An aspartate near the start of a short helix marked this site on the target, a dinitrogenase iron-molybdenum cofactor biosynthesis domain-containing protein from Archaeoglobus fulgidus. The binder was a nanobody of 120 residues, numbered sequentially along the chain. All structures and changes in binding described here came from computation, not experiment.

Target: MRVAMPILDQKDGLRVAPHFGKARRFYILDLESGKSSVVEIPEAEKGRGRMIAEILREKGVSVVVCRNIGEGALERLKEAGIEVRKTDKSNPDDAVEDLRV

Starting nanobody: EVQLAESGGGLVEPGGSLRLSCAASGRISSFAMVGWGRQAPGKQRELVATIFSFGLLNYVDSVKGRFTISRDNAKNTVYLQMNSLKPEDTAVYYCNALSLSSPRGGKHSWGQGTQVTVSS

Predicted complex (target, then binder):
Amino acid sequence: MRVAMPILDQKDGLRVAPHFGKARRFYILDLESGKSSVVEIPEAEKGRGRMIAEILREKGVSVVVCRNIGEGALERLKEAGIEVRKTDKSNPDDAVEDLRV
Amino acid sequence: EVQLAESGGGLVEPGGSLRLSCAASGRISSFAMVGWGRQAPGKQRELVATIFSFGLLNYVDSVKGRFTISRDNAKNTVYLQMNSLKPEDTAVYYCNALSLSSPRGGKHSWGQGTQVTVSS
């Protein structure tokens, strides 16, 4: 199972990006291997939510943990078979707690 | 930069048991994942047991049913109970912690290691 989070660089470390659709990069965490990687999102003028959803689907992502997400992007993720979990946390280590069932 | 210190390694006969402990300088509850890896002679280091902060456990197939990872957040310690040990388990065992908020991205911190030798 692979989980993705939109991330934002800050000088004191990585943070969960405030807005899903504006994120330039995503963590992908493989829960079976414990390995993580970063995927960069190409520039796009239109259809960014669709592009992100397809990239994450191709990477085998099944869950996104994010703070804020627009309805269009949410629909694109649902169409790609990707579950969305909302978090109020900006620290990615804390945000994974919202994967608890 | 968390510091991880392993203990409990040693020489044991096949079929025997050992319990490894890992003391952490930082709070283990603040990491996305803690775990144990091992490096056998001539091989690459591999994670063999992990526990995520939200409770998910994982084991590689070669240790399933024989090894049990646990943690005690109050004691800031991670454990690996190793039962039914085989010569193939001979390796240096390392404690591991994953931080997702590190400036360089997902960062695994490793301890110094403790030797486990399974031999007649």

That aspartate, the target's D93, initially took hydrogen bonds from CDR1 and CDR3, while CDR2 lay against the target's L31 and the far end of the helix. Each mutant was built on the best design so far, called the template, and compared with it.

The first mutant carried P103Y in CDR3, where the proline had rested on the target's G13. It ranked level with the template and was not kept. The tyrosine lay along target residues K11 to G13 and hydrogen bonded to the K11 backbone, but these extra contacts brought no clear benefit.

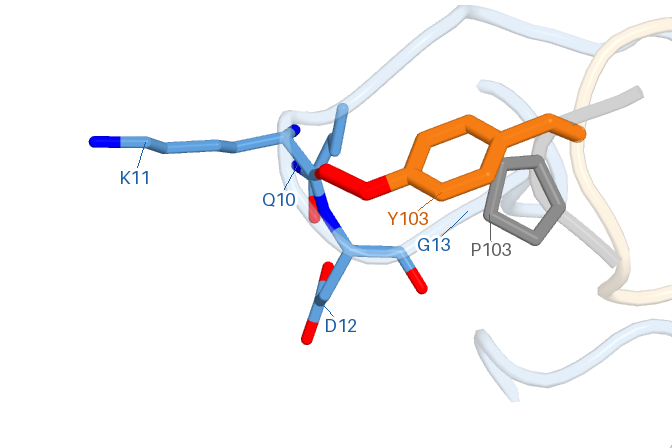
P103Y beside the target's K11, D12 and G13, with the old side chain gray, the new one orange and target residues blue. Here and below, any dashes link polar atoms that lie close in one sampled model; a bond that most other predictions lack is treated as absent in the text.

L100F changed a CDR3 leucine that packed against the target's Y27 and P92 and made backbone hydrogen bonds to Y27 and D93. The predicted loss was large, and the nanobody could no longer be placed reliably. The rigid ring may have been too bulky for a spot where the backbone also had to approach closely.

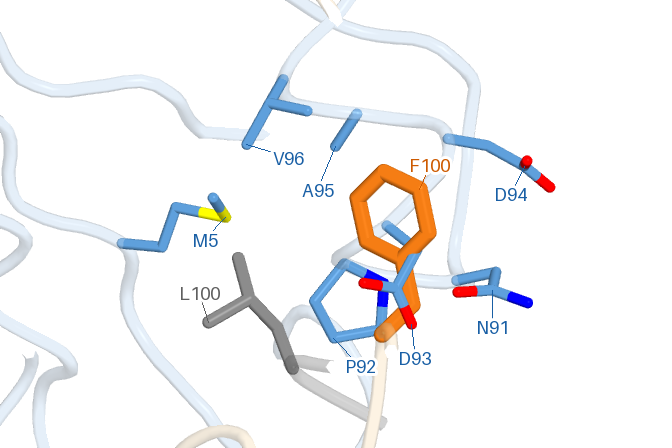
L100F laid onto the template's pose, near the target's P92, D93 and V96.

In CDR2, F54S replaced a ring nestled among the target's L31, V96, L99 and R100. This mutant ranked far lower and had no dependable binding mode. Serine was probably too small and polar to cover that largely hydrophobic patch.

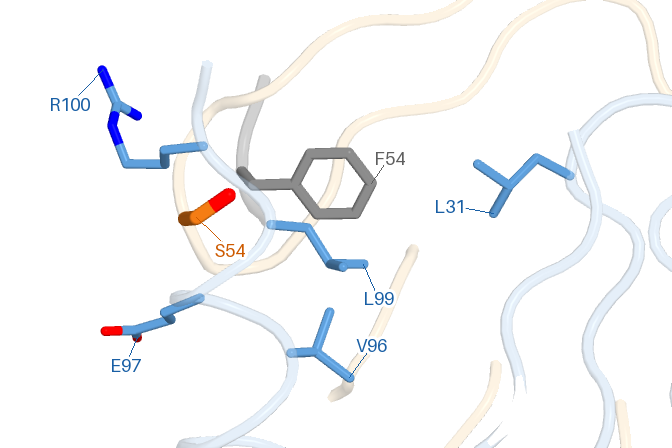
F54S with the target's L31, V96, L99 and R100.

S101P and S102L came together in CDR3. S101 had paired backbone to backbone with the target's L14, touched P92, and hydrogen bonded to D93 through both backbone and side chain; S102 only grazed G13 and L14. The pair was predicted to impair binding severely, leaving the pose uncertain. Proline lacks both an amide hydrogen and a hydroxyl, a plausible cause, though this mutant could not separate the two mutations.

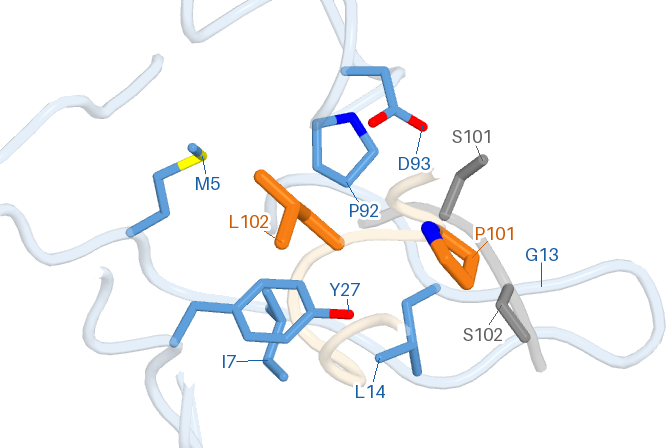
S101P and S102L laid onto the template's pose, near the target's G13, L14, P92 and D93.

S53N altered a CDR2 serine that hydrogen bonded to the target's E97. It was predicted to improve binding and became the template. The asparagine packed against E97 and reached the D93 backbone with a hydrogen bond, while the binder's A32 settled against D93 and its S101 gained a bond to N91. The longer side chain seemed to draw the loops closer to the helix.

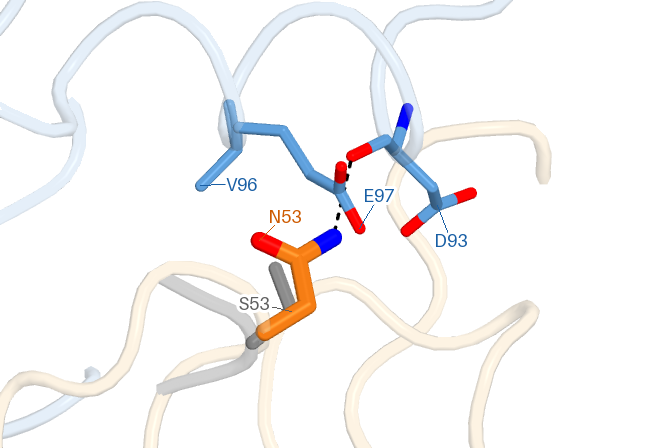
S53N with the target's D93, V96 and E97.

S101P was then made alone, at a serine now bonded to the target's L14, N91 and D93. The mutant ranked far lower, with no trustworthy pose. Proline here was therefore damaging even without S102L, most likely because it broke up those hydrogen bonds.

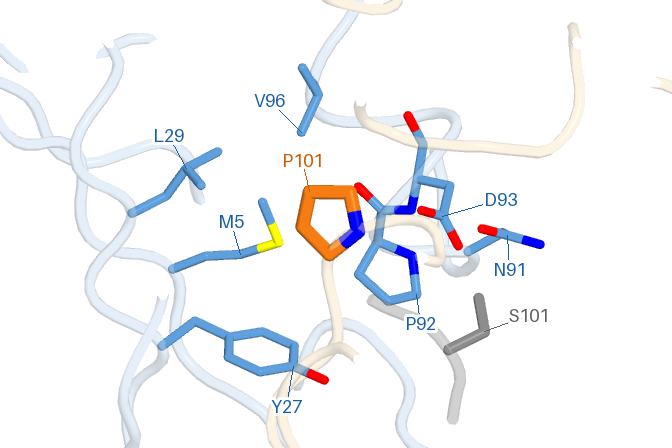
S101P laid onto the template's pose, near the target's N91, P92 and D93.

The next mutant combined A32P in CDR1 with L100P. Both old residues made backbone hydrogen bonds to the target's D93; A32 also touched V96, and L100 engaged Y27 and P92. The combination was predicted to be very harmful, and no convincing complex emerged. Either proline could have removed a backbone donor to D93, so neither could be singled out.

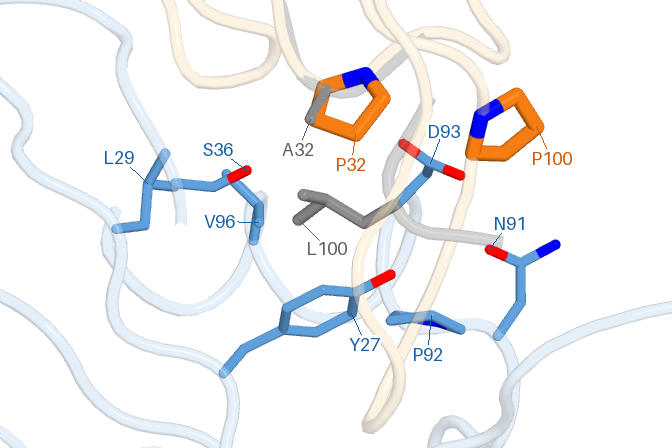
A32P and L100P laid onto the template's pose, near the target's Y27, P92, D93 and V96.

F52D exchanged a CDR2 ring that leaned on the target's L29 and L31. It was predicted to diminish binding sharply, and the nanobody's placement became doubtful. A short, charged side chain presumably made a poor partner for the leucines, especially on an acidic stretch of the target.

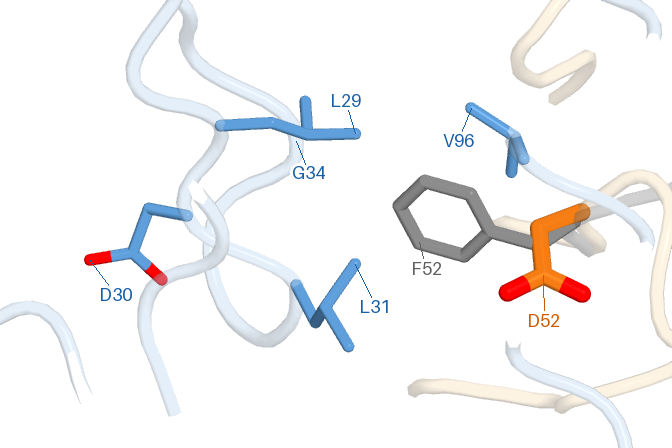
F52D laid onto the template's pose, near the target's L29, D30 and L31.

N53R revisited the asparagine that touched the target's E97 and bonded to the D93 backbone. The mutation was predicted to be harmless but no better, so N53 stayed. Arginine kept the backbone bond and formed salt bridges with D94 and E97, while the binder's S101 lost its bond to N91. Exposed salt bridges often add little, because water competes for the charges.

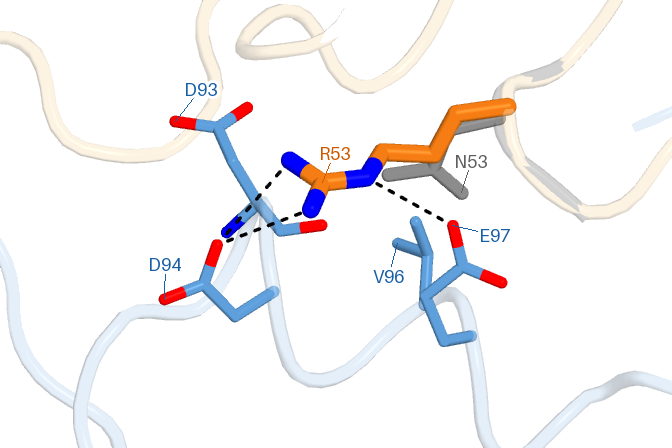
N53R with the target's D93, D94 and E97.

N58F targeted a CDR2 asparagine that hydrogen bonded to the backbone of the target's L31 and lay against E32. A large predicted loss followed. The phenylalanine still touched E32 but could not make the hydrogen bond, which suggested that the polar link mattered more than the packing.

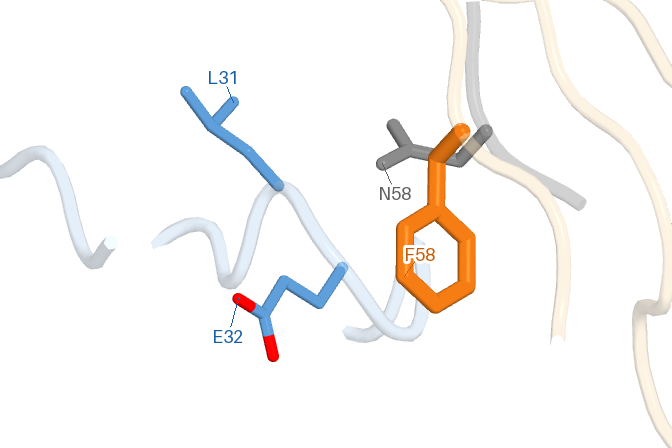
N58F with the target's L31 and E32.

N58L changed the same asparagine, together with L98E at a CDR3 leucine that only brushed the target's L29, G34, S36 and D93. The mutant ranked far lower and yielded no reliable pose. Leucine could not bond to L31 either, and the glutamate may have been repelled by D93; their shares of the loss were unresolved.

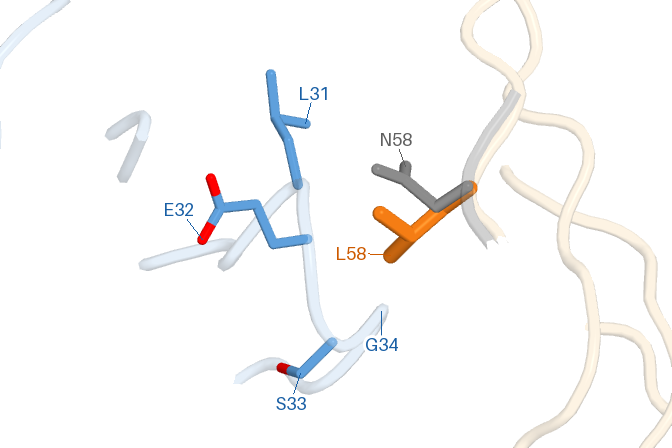
N58L laid onto the template's pose, near the target's L31 and E32.

P103V and G106P were made together in CDR3, where P103 touched the target's G13 and the G106 backbone bonded to Y27. The pair was predicted to boost binding and became the template. V103 contacted D12, and P106 spread over Y27, S36 and V38, although the Y27 bond at this position and the binder's H108 bond to G34 disappeared. Better packing or a stiffer loop may have outweighed those losses, but neither mutation was tested alone.

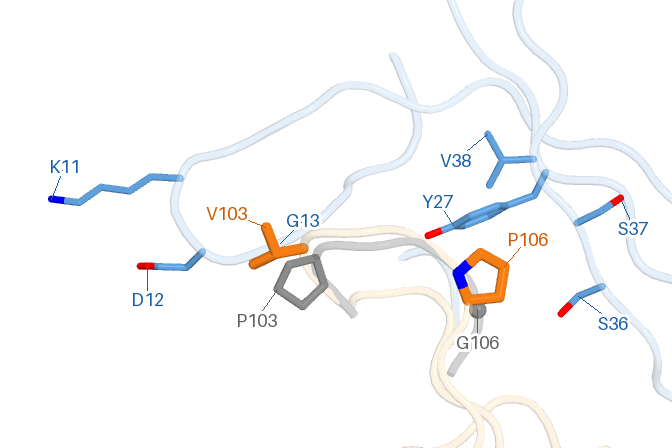
P103V and G106P with the target's D12, G13, Y27, S36 and V38.

G105R and H108F altered CDR3 residues at the fringe of the interface, the glycine just reaching the target's L14 and Y27 and the histidine G34 and S36. Together they were predicted to impair binding greatly, with no settled pose. Such faint contacts did not explain the loss; the loop may have needed glycine to turn.

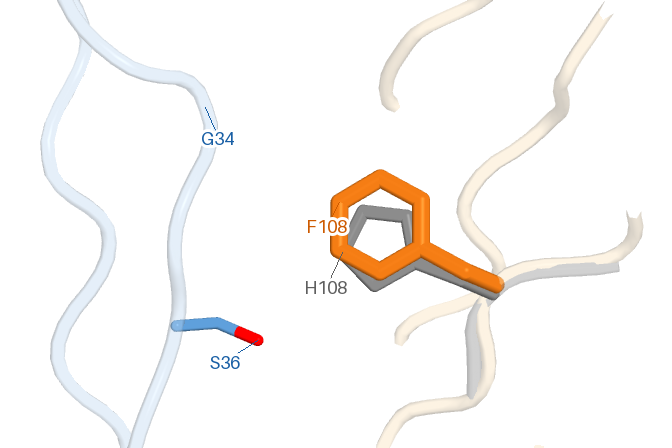
H108F with the target's G34 and S36.

F52W enlarged the ring that rested on the target's L29 and L31. This mutant ranked higher and took over as the template. Tryptophan stayed against L31 and added a hydrogen bond to its backbone, probably the source of the gain. Meanwhile the binder's L100 picked up L29, its A32 left V96, and its S99 lost a bond to D93.

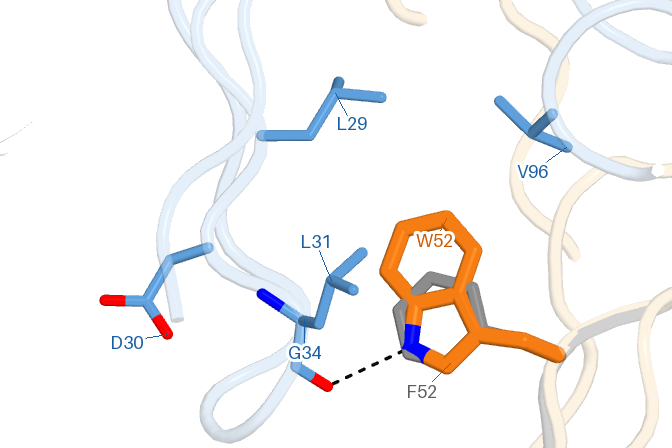
F52W with the target's L29, D30 and L31.

L98S shortened the leucine that skimmed the target's G34, S36 and D93. The result was a predicted loss. Serine remained only marginally near D93, and the return of the binder's S99 bond to D93 did not compensate. The leucine may have supported CDR3 or sheltered neighboring contacts from water.

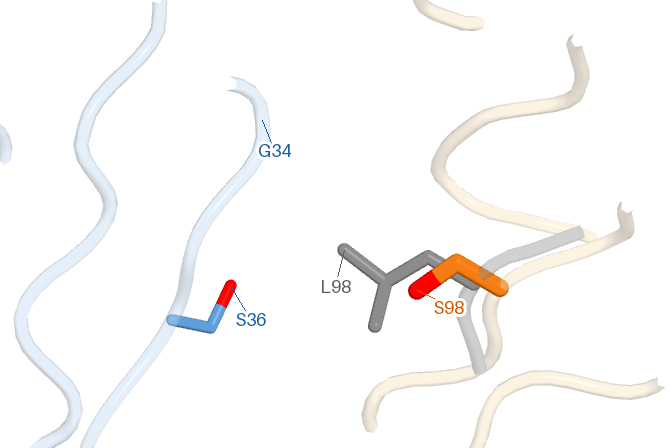
L98S with the target's G34 and S36.

F31Y added a hydroxyl to a CDR1 ring that hardly reached the target's D93. The ranking was essentially unchanged, and the template stood. Tyrosine was just as peripheral, its hydroxyl finding no partner on the target.

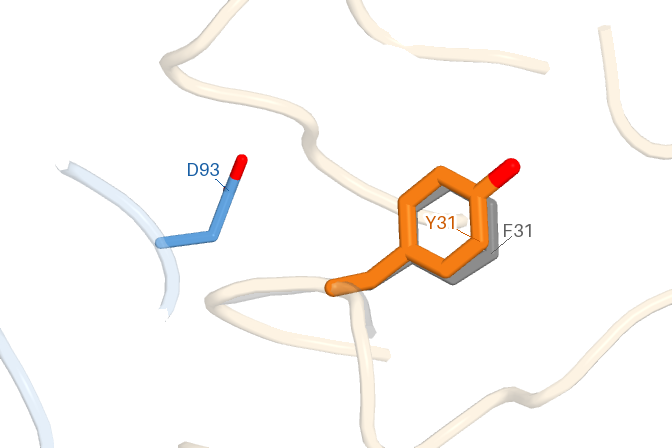
F31Y with the target's D93.

P106R replaced the proline now lying against the target's Y27 and S36. It was predicted to diminish binding drastically, and no credible pose remained. Since glycine and proline had both fitted here, a long, charged side chain probably lacked room against the target's strands.

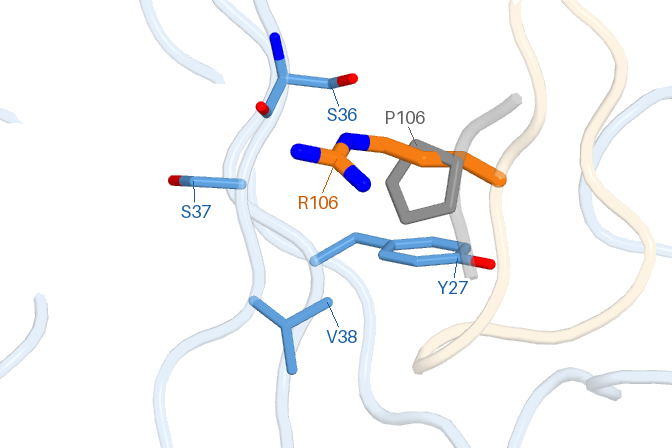
P106R laid onto the template's pose, near the target's Y27, S36 and V38.

S30Q lengthened a CDR1 serine that made only glancing contact with the target's D93. The mutation was predicted to be neutral and was not adopted. Glutamine engaged the target no further, as suited a position at the edge.

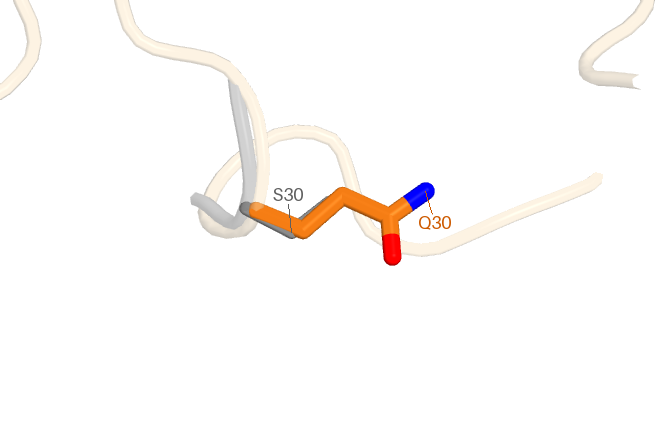
S30Q, with no target residue close enough to be drawn.

The best design carried F52W, S53N, P103V and G106P. It ranked far higher than the starting nanobody, and its interface was predicted with confidence.

Final nanobody: EVQLAESGGGLVEPGGSLRLSCAASGRISSFAMVGWGRQAPGKQRELVATIWNFGLLNYVDSVKGRFTISRDNAKNTVYLQMNSLKPEDTAVYYCNALSLSSVRGPKHSWGQGTQVTVSS

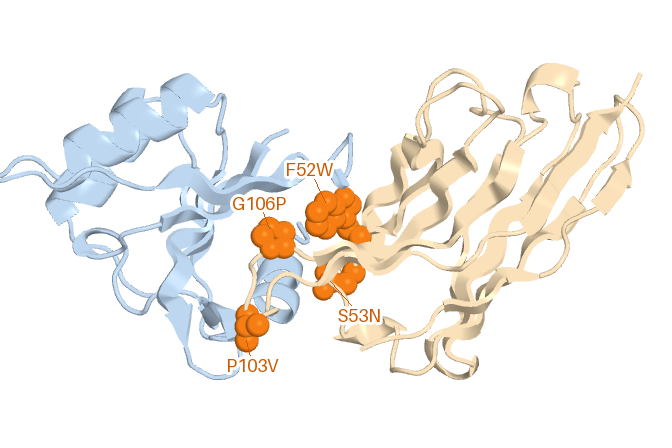
The final complex, with the target pale blue, the binder pale orange and the side chains that differ from the start as orange spheres.

Overall, the predictions favored a binder that surrounded the target's D93 with hydrogen bonds, from the backbones of A32, L100 and S101 and the side chains of S101 and N53, with arginine an equal alternative at 53. Around the target's L31 they favored aromatic rings at binder positions 52 and 54, best of all tryptophan at 52, and an asparagine at 58 to bond to the backbone. In CDR3 they preferred leucine at 98 and 100 and a compact residue at 106 against the target's Y27, with P106 and V103 helpful as a pair. Binder positions 30, 31 and 103 tolerated the changes tried.

The predictions argued against proline in the segments bonding to D93, small polar or acidic residues at 52 and 54, purely hydrophobic ones at 58, phenylalanine at 100, arginine at 106, and G105R combined with H108F. Extra salt bridges or loop contacts alone brought no predicted gain.